Engineer: The site is a mostly helical surface where hydrophobic side chains lie among lysines, glutamates and an arginine. How does a binder cover the greasy parts without stranding the charges? The target is a tetratricopeptide repeat-containing protein from Rickettsia, possibly a single domain of it.

Target: MPNSYLEKAITVVNLNKHKEAKENFNLALKYKPNLIVEYEAIINALRKLGNNLRANEFEEKLKILKNYL

Starting nanobody, numbered sequentially: QVQLVESGGGLVQAGGSLRLSCAVSGRISSYNVVGWFRQAPGKEREFVATIISGLDETLYADSVKGRFTISRDTAKNMVFLQMNSLKIEDTALYYCAVVPGNSDFVNPREDDDVYWGQGTQVTVSS

Predicted starting complex, target first:
């Protein structure tokens, strides 16, 4: 459920619906306060496992989220 | 305290399948990561797979990717490892672990708050 709010927020950012994006980012953070820390840890783990393509995907999502803080 | 009990190990022929279970008891922090590690005789313990509970993201070591699937049952507080297409080199003692989600959870440090099970043996024969 918190993951679905984050994915919805990313989707509507790509459609330039910034108010809806902010609402969904706030919901994602409300239900998962550690989201940023978890993303940072996932990115680090993926880089250590050599999966840079997937790490870049998570990094981009984190960058988008941080723009709405 | 957190306790972990692994089960489902055994002897299996190469190409076969096993399903490991990890029952987690006790209270886990809101940023935990539950994963599987393995150690073959004379080798260092190595990362196998993890599931990031809050994000439902799964990560795998390259050596098992495409053959192993990690999953969880949140209601039963259990984590599973489905192991298909088993190879002789998969022979090892398999450990379930709870690792802090803000840590290097593929290479946990000694000073991390890591909880380990006692392990379940998987032996793959030709």
């Amino acid at each position: 459920m918190p993951n679905s709010y984050l994915e919805k927020a990313i989707t509507v950012v790509n459609l330039n619906k910034h108010k809806e994006a902010k609402e969904n980012f706030n919901l994602a953070l409300k239900y998962k306060p550690n989201l940023i820390v978890e993303y940072e840890a996932i990115i680090n783990a993926l880089r250590k496992l050599g999966n840079n393509l997937r790490a870049n995907e998570f990094e981009e999502k984190l960058k988008i989220l941080k723009n709405y803080l | 305290q957190v306790q972990l009990v692994e089960s489902g190990g055994g002897l299996v022929q190469a190409g076969g399948s096993l399903r490991l279970s990890c029952a987690v008891s006790g209270r886990i922090s809101s940023y935990n990561v539950v994963g599987w590690f393995r150690q073959a005789p004379g080798k260092e313990r190595e990362f196998v797979a993890t599931i990031i509970s809050g994000l439902d993201e799964t990560l795998y070591a390259d050596s098992v990717k495409g053959r192993f699937t990690i999953s969880r049952d949140t209601a039963k507080n259990m984590v599973f490892l489905q192991m298909n297409s088993l190879k002789i080199e998969d022979t090892a003692l398999y450990y379930c672990a709870v690792v802090p989600g803000n840590s290097d959870f593929v290479n946990p440090r000694e000073d991390d708050d890591v909880y380990w099970g006692q392990g379940t043996q998987v032996t793959v024969s030709s």

Analyst: Every structure and outcome here is a prediction from assessing modelled interfaces, not a measurement. The starting nanobody has no reliable modelled placement on the target.

Engineer: The first step changes the binder's G to L at position 54 and L to E at 55 in CDR2, and D to N at 104 in CDR3. Weaker or stronger partner?

Analyst: Weaker, the prediction suggests. Neither version docks convincingly, so contacts cannot explain it.

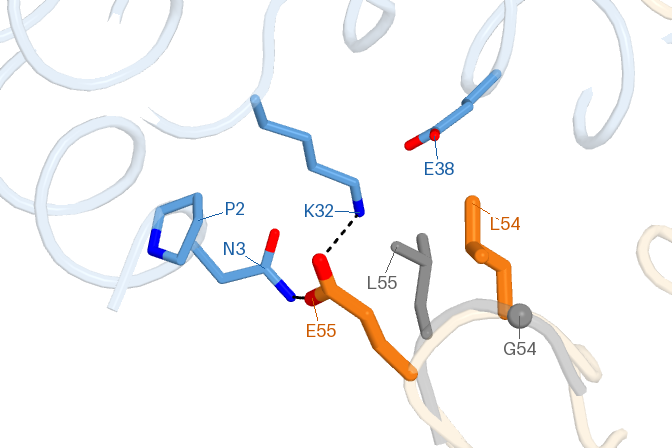
G to L at 54 and L to E at 55 (old side chains gray, new orange) near target P2, N3, K32 and E38 (blue), with the old binder overlaid on the new pose. Throughout, dashed lines are the polar contacts of just the one model drawn; some don't hold up in repeat predictions, and the text doesn't count them.

Engineer: Is binding gained or reduced with S to L at position 30 in CDR1, S to I at 103 and V to Q at 106 in CDR3?

Analyst: Reduced, as modelled. Two small hydroxyls give way to hydrocarbon and a valine turns polar, but no dependable pose shows which matters.

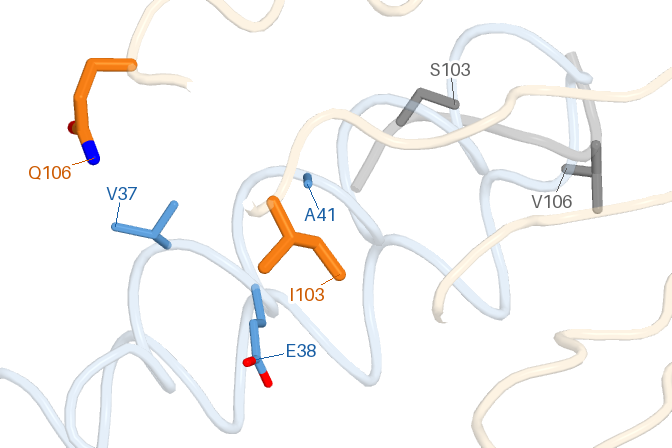
S to I at 103 and V to Q at 106 near target V37, E38 and A41, with the old binder overlaid.

Engineer: Claim: with I to K at position 52 and L to W at 55 in CDR2, plus D to E at 104, the variant binds about as well as the parent sequence. True or false?

Analyst: True, by prediction. Both placements are uncertain, so the tie says little. The parent sequence stays.

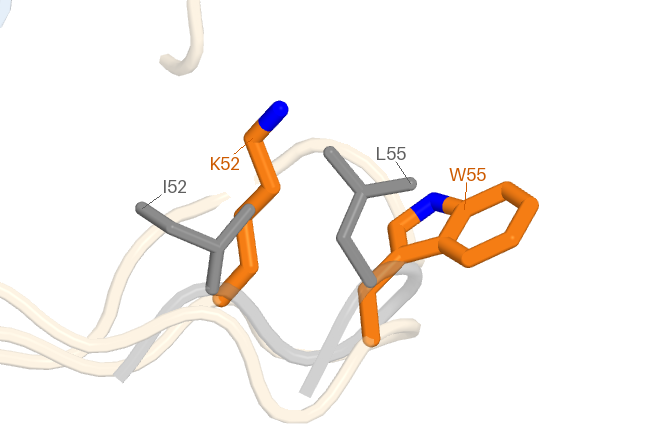
I to K at 52 and L to W at 55, with the old binder overlaid and no target residue close enough to draw.

Engineer: Does L to Y at position 55, alone, undermine the parent sequence?

Analyst: Yes, predicted binding falls. Tyrosine brings a ring and a hydroxyl, but the binder remains unsettled and the cause is unclear.

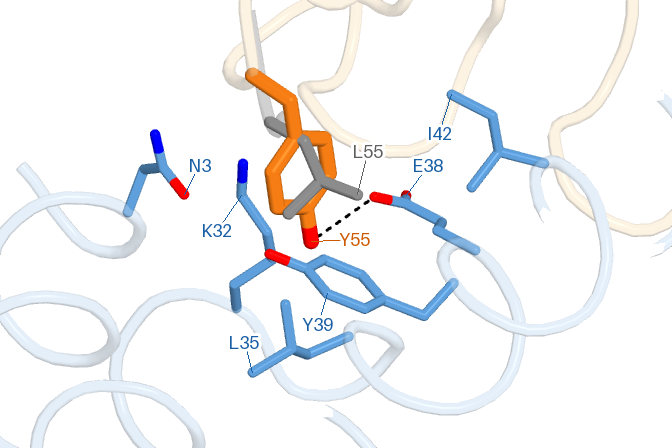
L to Y at 55 with target K32, L35, E38 and Y39.

Engineer: V to I at position 106: keep or toss?

Analyst: Keep; predicted binding improves, and this becomes the parent sequence. A credible pose emerges, with binder I106 against target A45, K48 and L49. The extra carbon plausibly fills out a patch made of alanine, leucine and the lysine's hydrocarbon stem.

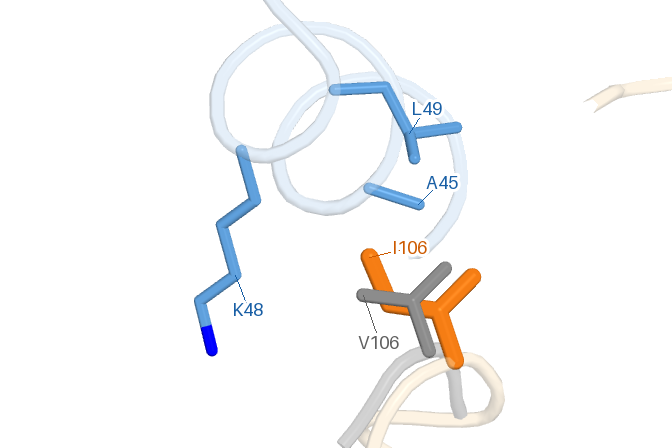
V to I at 106 with target A45, K48 and L49.

Engineer: Take L to F at position 59 in CDR2, with F to H at 105 and N to Y at 107 in CDR3. Weaker or stronger?

Analyst: Weaker, it appears from the model. Binder L59 rests on target L46 and L49, F105 covers A41, I42 and A45, and N107 grazes K48. The variant loses that defined pose. Polar histidine may suit the greasy patch poorly, though either new ring elsewhere could also interfere.

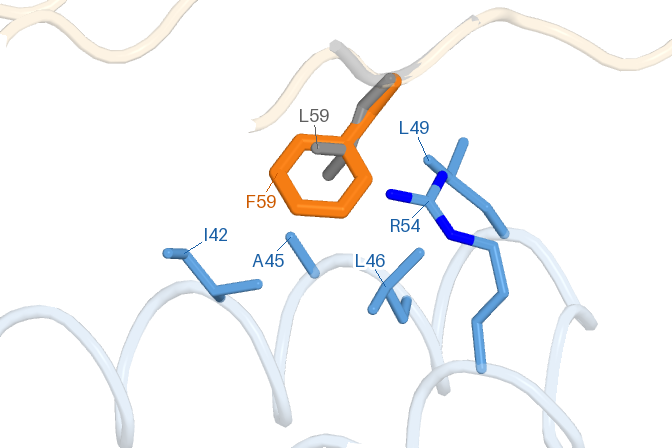
L to F at 59 near target I42, L46 and L49, with the variant overlaid on the earlier pose.

Engineer: Is binding gained or reduced with G to D at position 54, D to E at 104 and I to D at 106?

Analyst: Sharply reduced, in the prediction. In the parent sequence, G54 brushes target P2, N3 and K32, D104 forms a salt bridge with K48, and I106 covers its hydrophobic patch. The variant has no trustworthy placement. Burying a carboxylate beside target A45 and L49 is probably costly, but that substitution is not isolated.

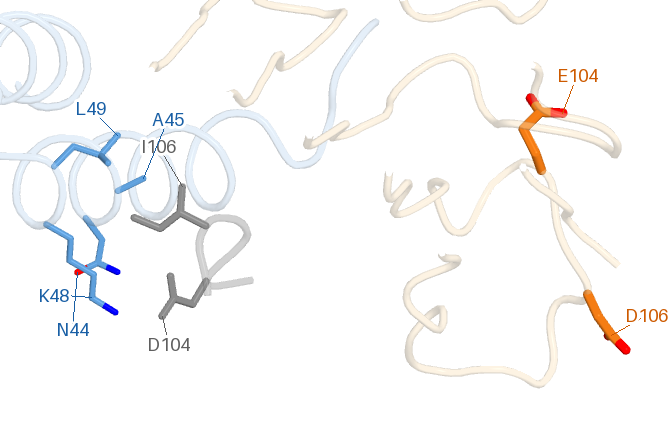
D to E at 104 and I to D at 106 near target A45, K48 and L49, with the variant overlaid on the earlier pose.

Engineer: Claim: G to I at position 54, L to F at 55 and F to V at 105 leave binding about equal. True or false?

Analyst: False; the variant is predicted to bind worse. Binder L55 lies against target K32, L35 and Y39, with a backbone hydrogen bond to N3, and the variant's docking becomes uncertain. Isoleucine may crowd the space at 54, or valine may cover less than F105 does.

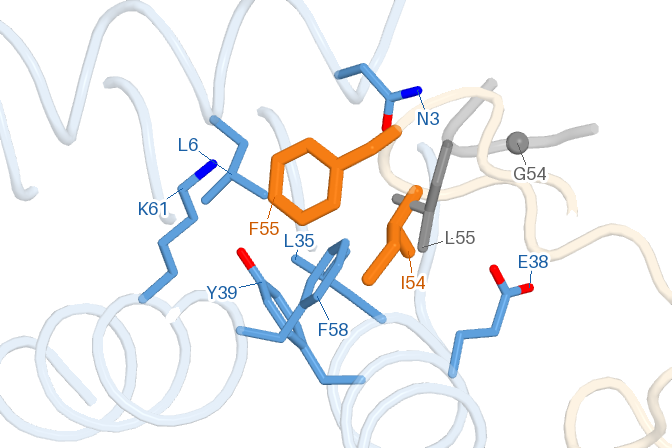
G to I at 54 and L to F at 55 with target N3, L35, Y39 and F58.

Engineer: Does L to M at position 59, alone, undermine the parent sequence?

Analyst: Yes, computed binding drops. Leucine's contact with target L46 and L49 gives way to an unresolved pose. Methionine is also hydrophobic, and the contacts offer no explanation.

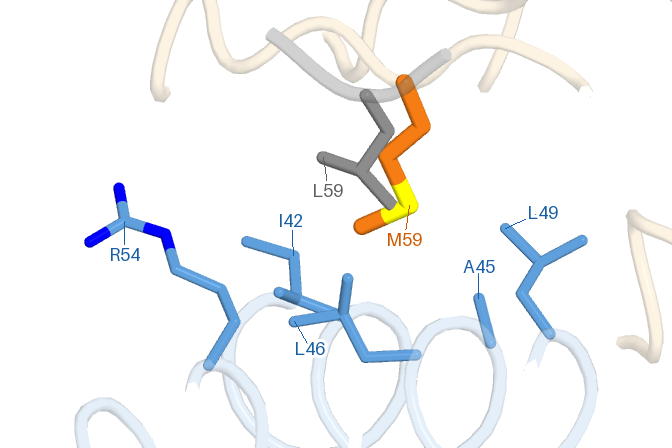
L to M at 59 with target I42, A45, L46 and L49.

Engineer: Y to S at position 31 in CDR1, L to M at 59 and G to L at 101 in CDR3: keep or toss?

Analyst: Keep all three in the new parent sequence; predicted binding improves greatly. Binder Y31 leans on target N34 and E38, whereas S31 hydrogen-bonds to K32 and E38, and neighboring S30 gains a bond to K32. M59 retains target L46 and L49 and adds I42 and A45. G101 only skims target E38 and A41, while L101 presses against E38 and I42. Binder L55 also moves from K32, L35 and Y39 toward N3 and F58. Since methionine alone fares worse, the gain presumably needs one or both of its companions.

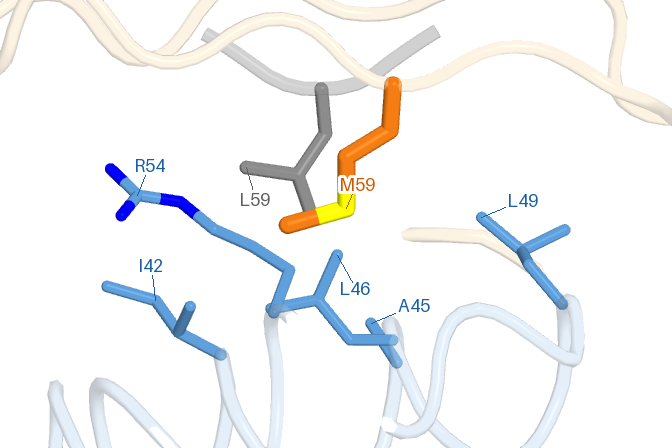
L to M at 59, within the triple substitution, with target I42, A45, L46 and L49.

Engineer: Now V to A at position 33 in CDR1, L to Y at 55 and S to T at 103. Weaker or stronger?

Analyst: Stronger, the model indicates, so all three enter the parent sequence. Leucine at 55 touches target N3 and F58; tyrosine nestles among K32, L35, E38, Y39 and I42 and hydrogen-bonds to E38. Position 33 makes no consistent contact either way, and 103 still just grazes target A41. Binder G54 loses a backbone bond to N3, L101 leaves I42, and N102 loses its packing against V37. A ring with a polar tip seems suited to this mixed surface, but the same substitution hurts in the starting sequence, so any benefit likely depends on context.

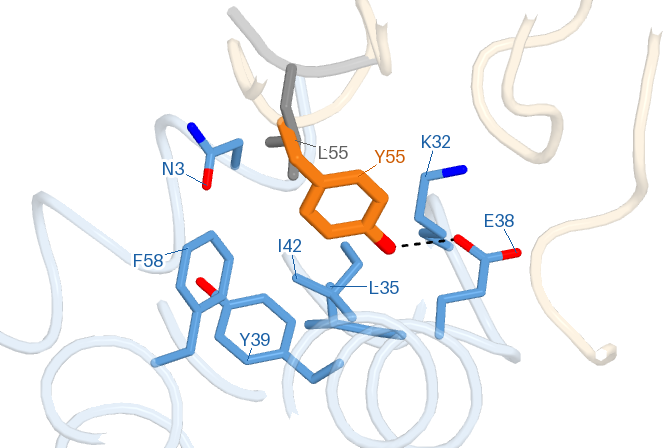
L to Y at 55 with target K32, L35, E38, Y39 and I42.

Engineer: Is binding gained or reduced with L to K at position 101?

Analyst: Reduced, by prediction. Lysine keeps leucine's contact with target E38 and adds a salt bridge, but its charge sits near target K32, and binder S31 loses its hydrogen bonds to both. Repulsion and the broken bonds probably outweigh the new ion pair.

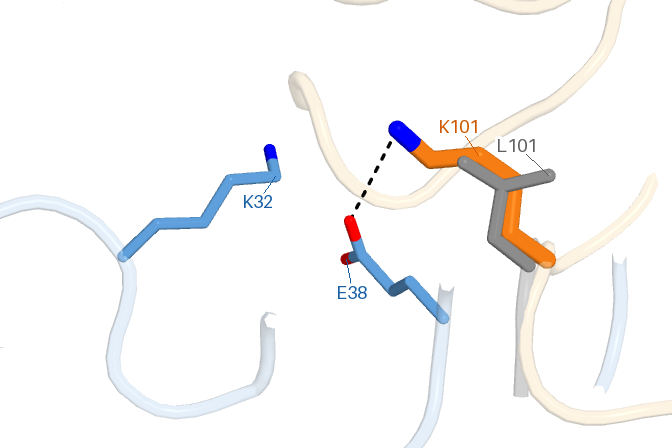
L to K at 101 with target K32 and E38.

Engineer: Claim: S to L at position 31 leaves binding about equal. True or false?

Analyst: False; modelled binding is far worse. Serine's hydrogen bonds to target K32 and E38 give way to glancing contact with K32, N34 and E38, and binder S30 also loses K32. Leucine has no hydroxyl and more bulk, which suggests this charged spot wants a small polar group.

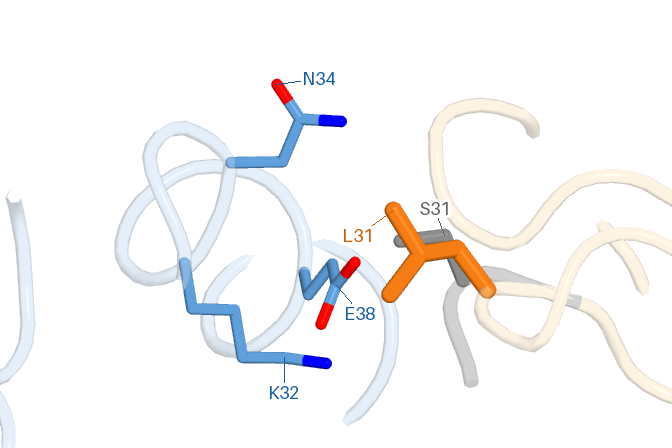
S to L at 31 with target K32, N34 and E38.

Engineer: Does S to N at position 31, with Y to R at 55 and E to W at 57 in CDR2, undermine the parent sequence?

Analyst: Yes, severely, in the model. Binder E57 lies along target R54 and F58 and forms a salt bridge with R54, which tryptophan cannot do. The S31 and Y55 interactions are disturbed too, and no reliable pose remains to apportion blame.

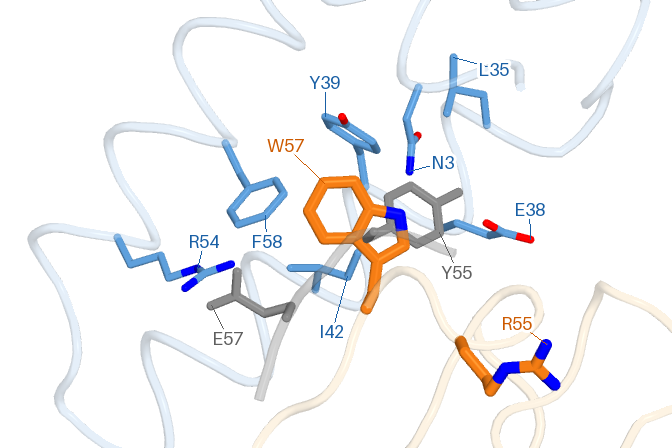
Y to R at 55 and E to W at 57 with target E38, Y39, R54 and F58.

Engineer: G to S at position 54, Y to F at 55 and F to L at 105: keep or toss?

Analyst: Toss; predicted binding worsens. Binder S54 makes a backbone hydrogen bond to target N3, which glycine only brushes. F55 keeps tyrosine's neighbors and adds N3 and F58, but loses the bond to E38. L105 retains target I42 and A45 and gives up A41. The missing hydroxyl or the smaller side chain at 105 may cost more than the additions return.

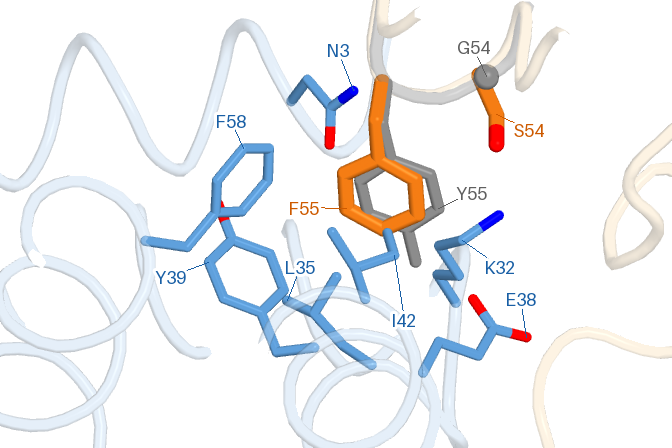
G to S at 54 and Y to F at 55 with target N3, E38, Y39 and F58.

Engineer: What about Y to H at position 55, E to N at 57 and N to M at 102 in CDR3? Weaker or stronger?

Analyst: Much weaker, as predicted, and the pose shifts. Binder H55 holds none of tyrosine's contacts steadily, N57 trades the salt bridge for a faint touch on target R54 and F58, and S30 and S31 both lose K32. M102 settles against target N34 and V37, where asparagine only skims V37, but that apparently cannot compensate.

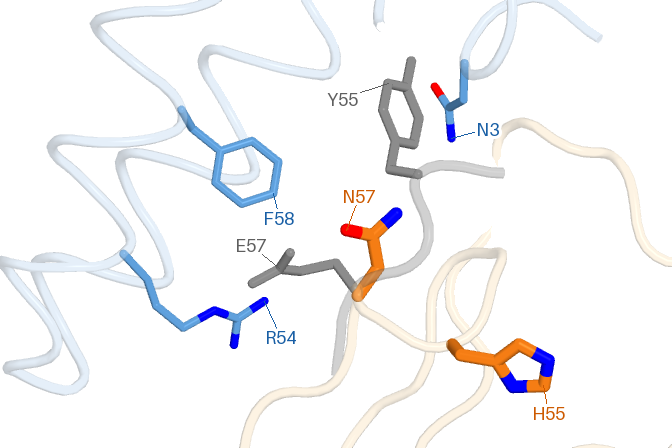
Y to H at 55 and E to N at 57 near target N3, R54 and F58, with the old binder overlaid.

Engineer: Is binding gained or reduced with D to H at position 56 in CDR2, M to Y at 59 and T to W at 103?

Analyst: Greatly reduced, the prediction says. Binder D56 has no consistent partner, T103 grazes target A41, and M59 spans I42, A45, L46 and L49. The variant no longer docks convincingly. Rigid rings may crowd the helix, though no single one can be blamed.

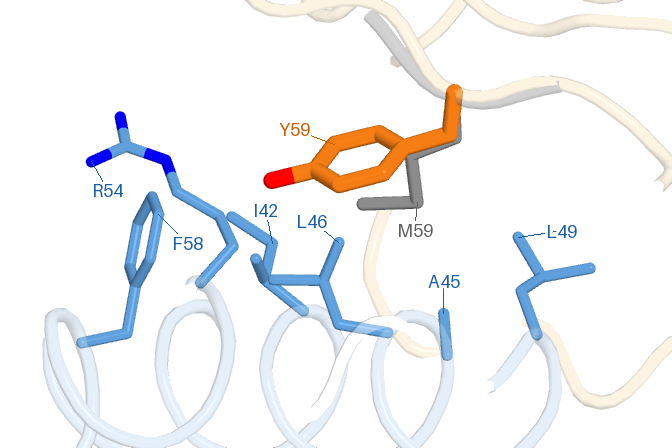
M to Y at 59 near target I42, A45, L46 and L49, with the variant overlaid on the earlier pose.

Engineer: Which design ranks best overall?

Analyst: The one carrying S31, A33, Y55, M59, L101, T103 and I106. It is predicted to bind far better than the start, with moderate confidence in its interface.

Final sequence: QVQLVESGGGLVQAGGSLRLSCAVSGRISSSNAVGWFRQAPGKEREFVATIISGYDETMYADSVKGRFTISRDTAKNMVFLQMNSLKIEDTALYYCAVVPLNTDFINPREDDDVYWGQGTQVTVSS

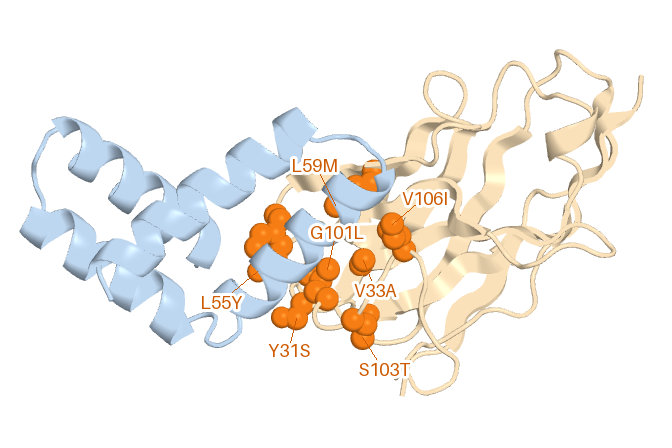
The whole final complex, target pale blue and binder pale orange, with side chains that differ from the start as orange spheres.

Engineer: So what does this target want from a binder?

Analyst: The predictions favor hydrophobic cover for the target helix from A41 to L49, supplied by binder I52, M59, F105, I106 and framework F47. For target K32 and E38, they favor small hydroxyls at binder 30 and 31, uncharged L101, and, in this setting, tyrosine at 55, whose ring also reaches L35, Y39 and I42. Acidic binder E57 and D104 pair with target R54 and K48.

They disfavor leucine at binder 31 and lysine at 101, each tested alone. Less certainly, because these come in groups, they disfavor rings at 59, polar residues at 106, replacing G54 or F105, and removing the charge at 57. Positions 55 and 59 show that a substitution needs judging together with the sequence around it.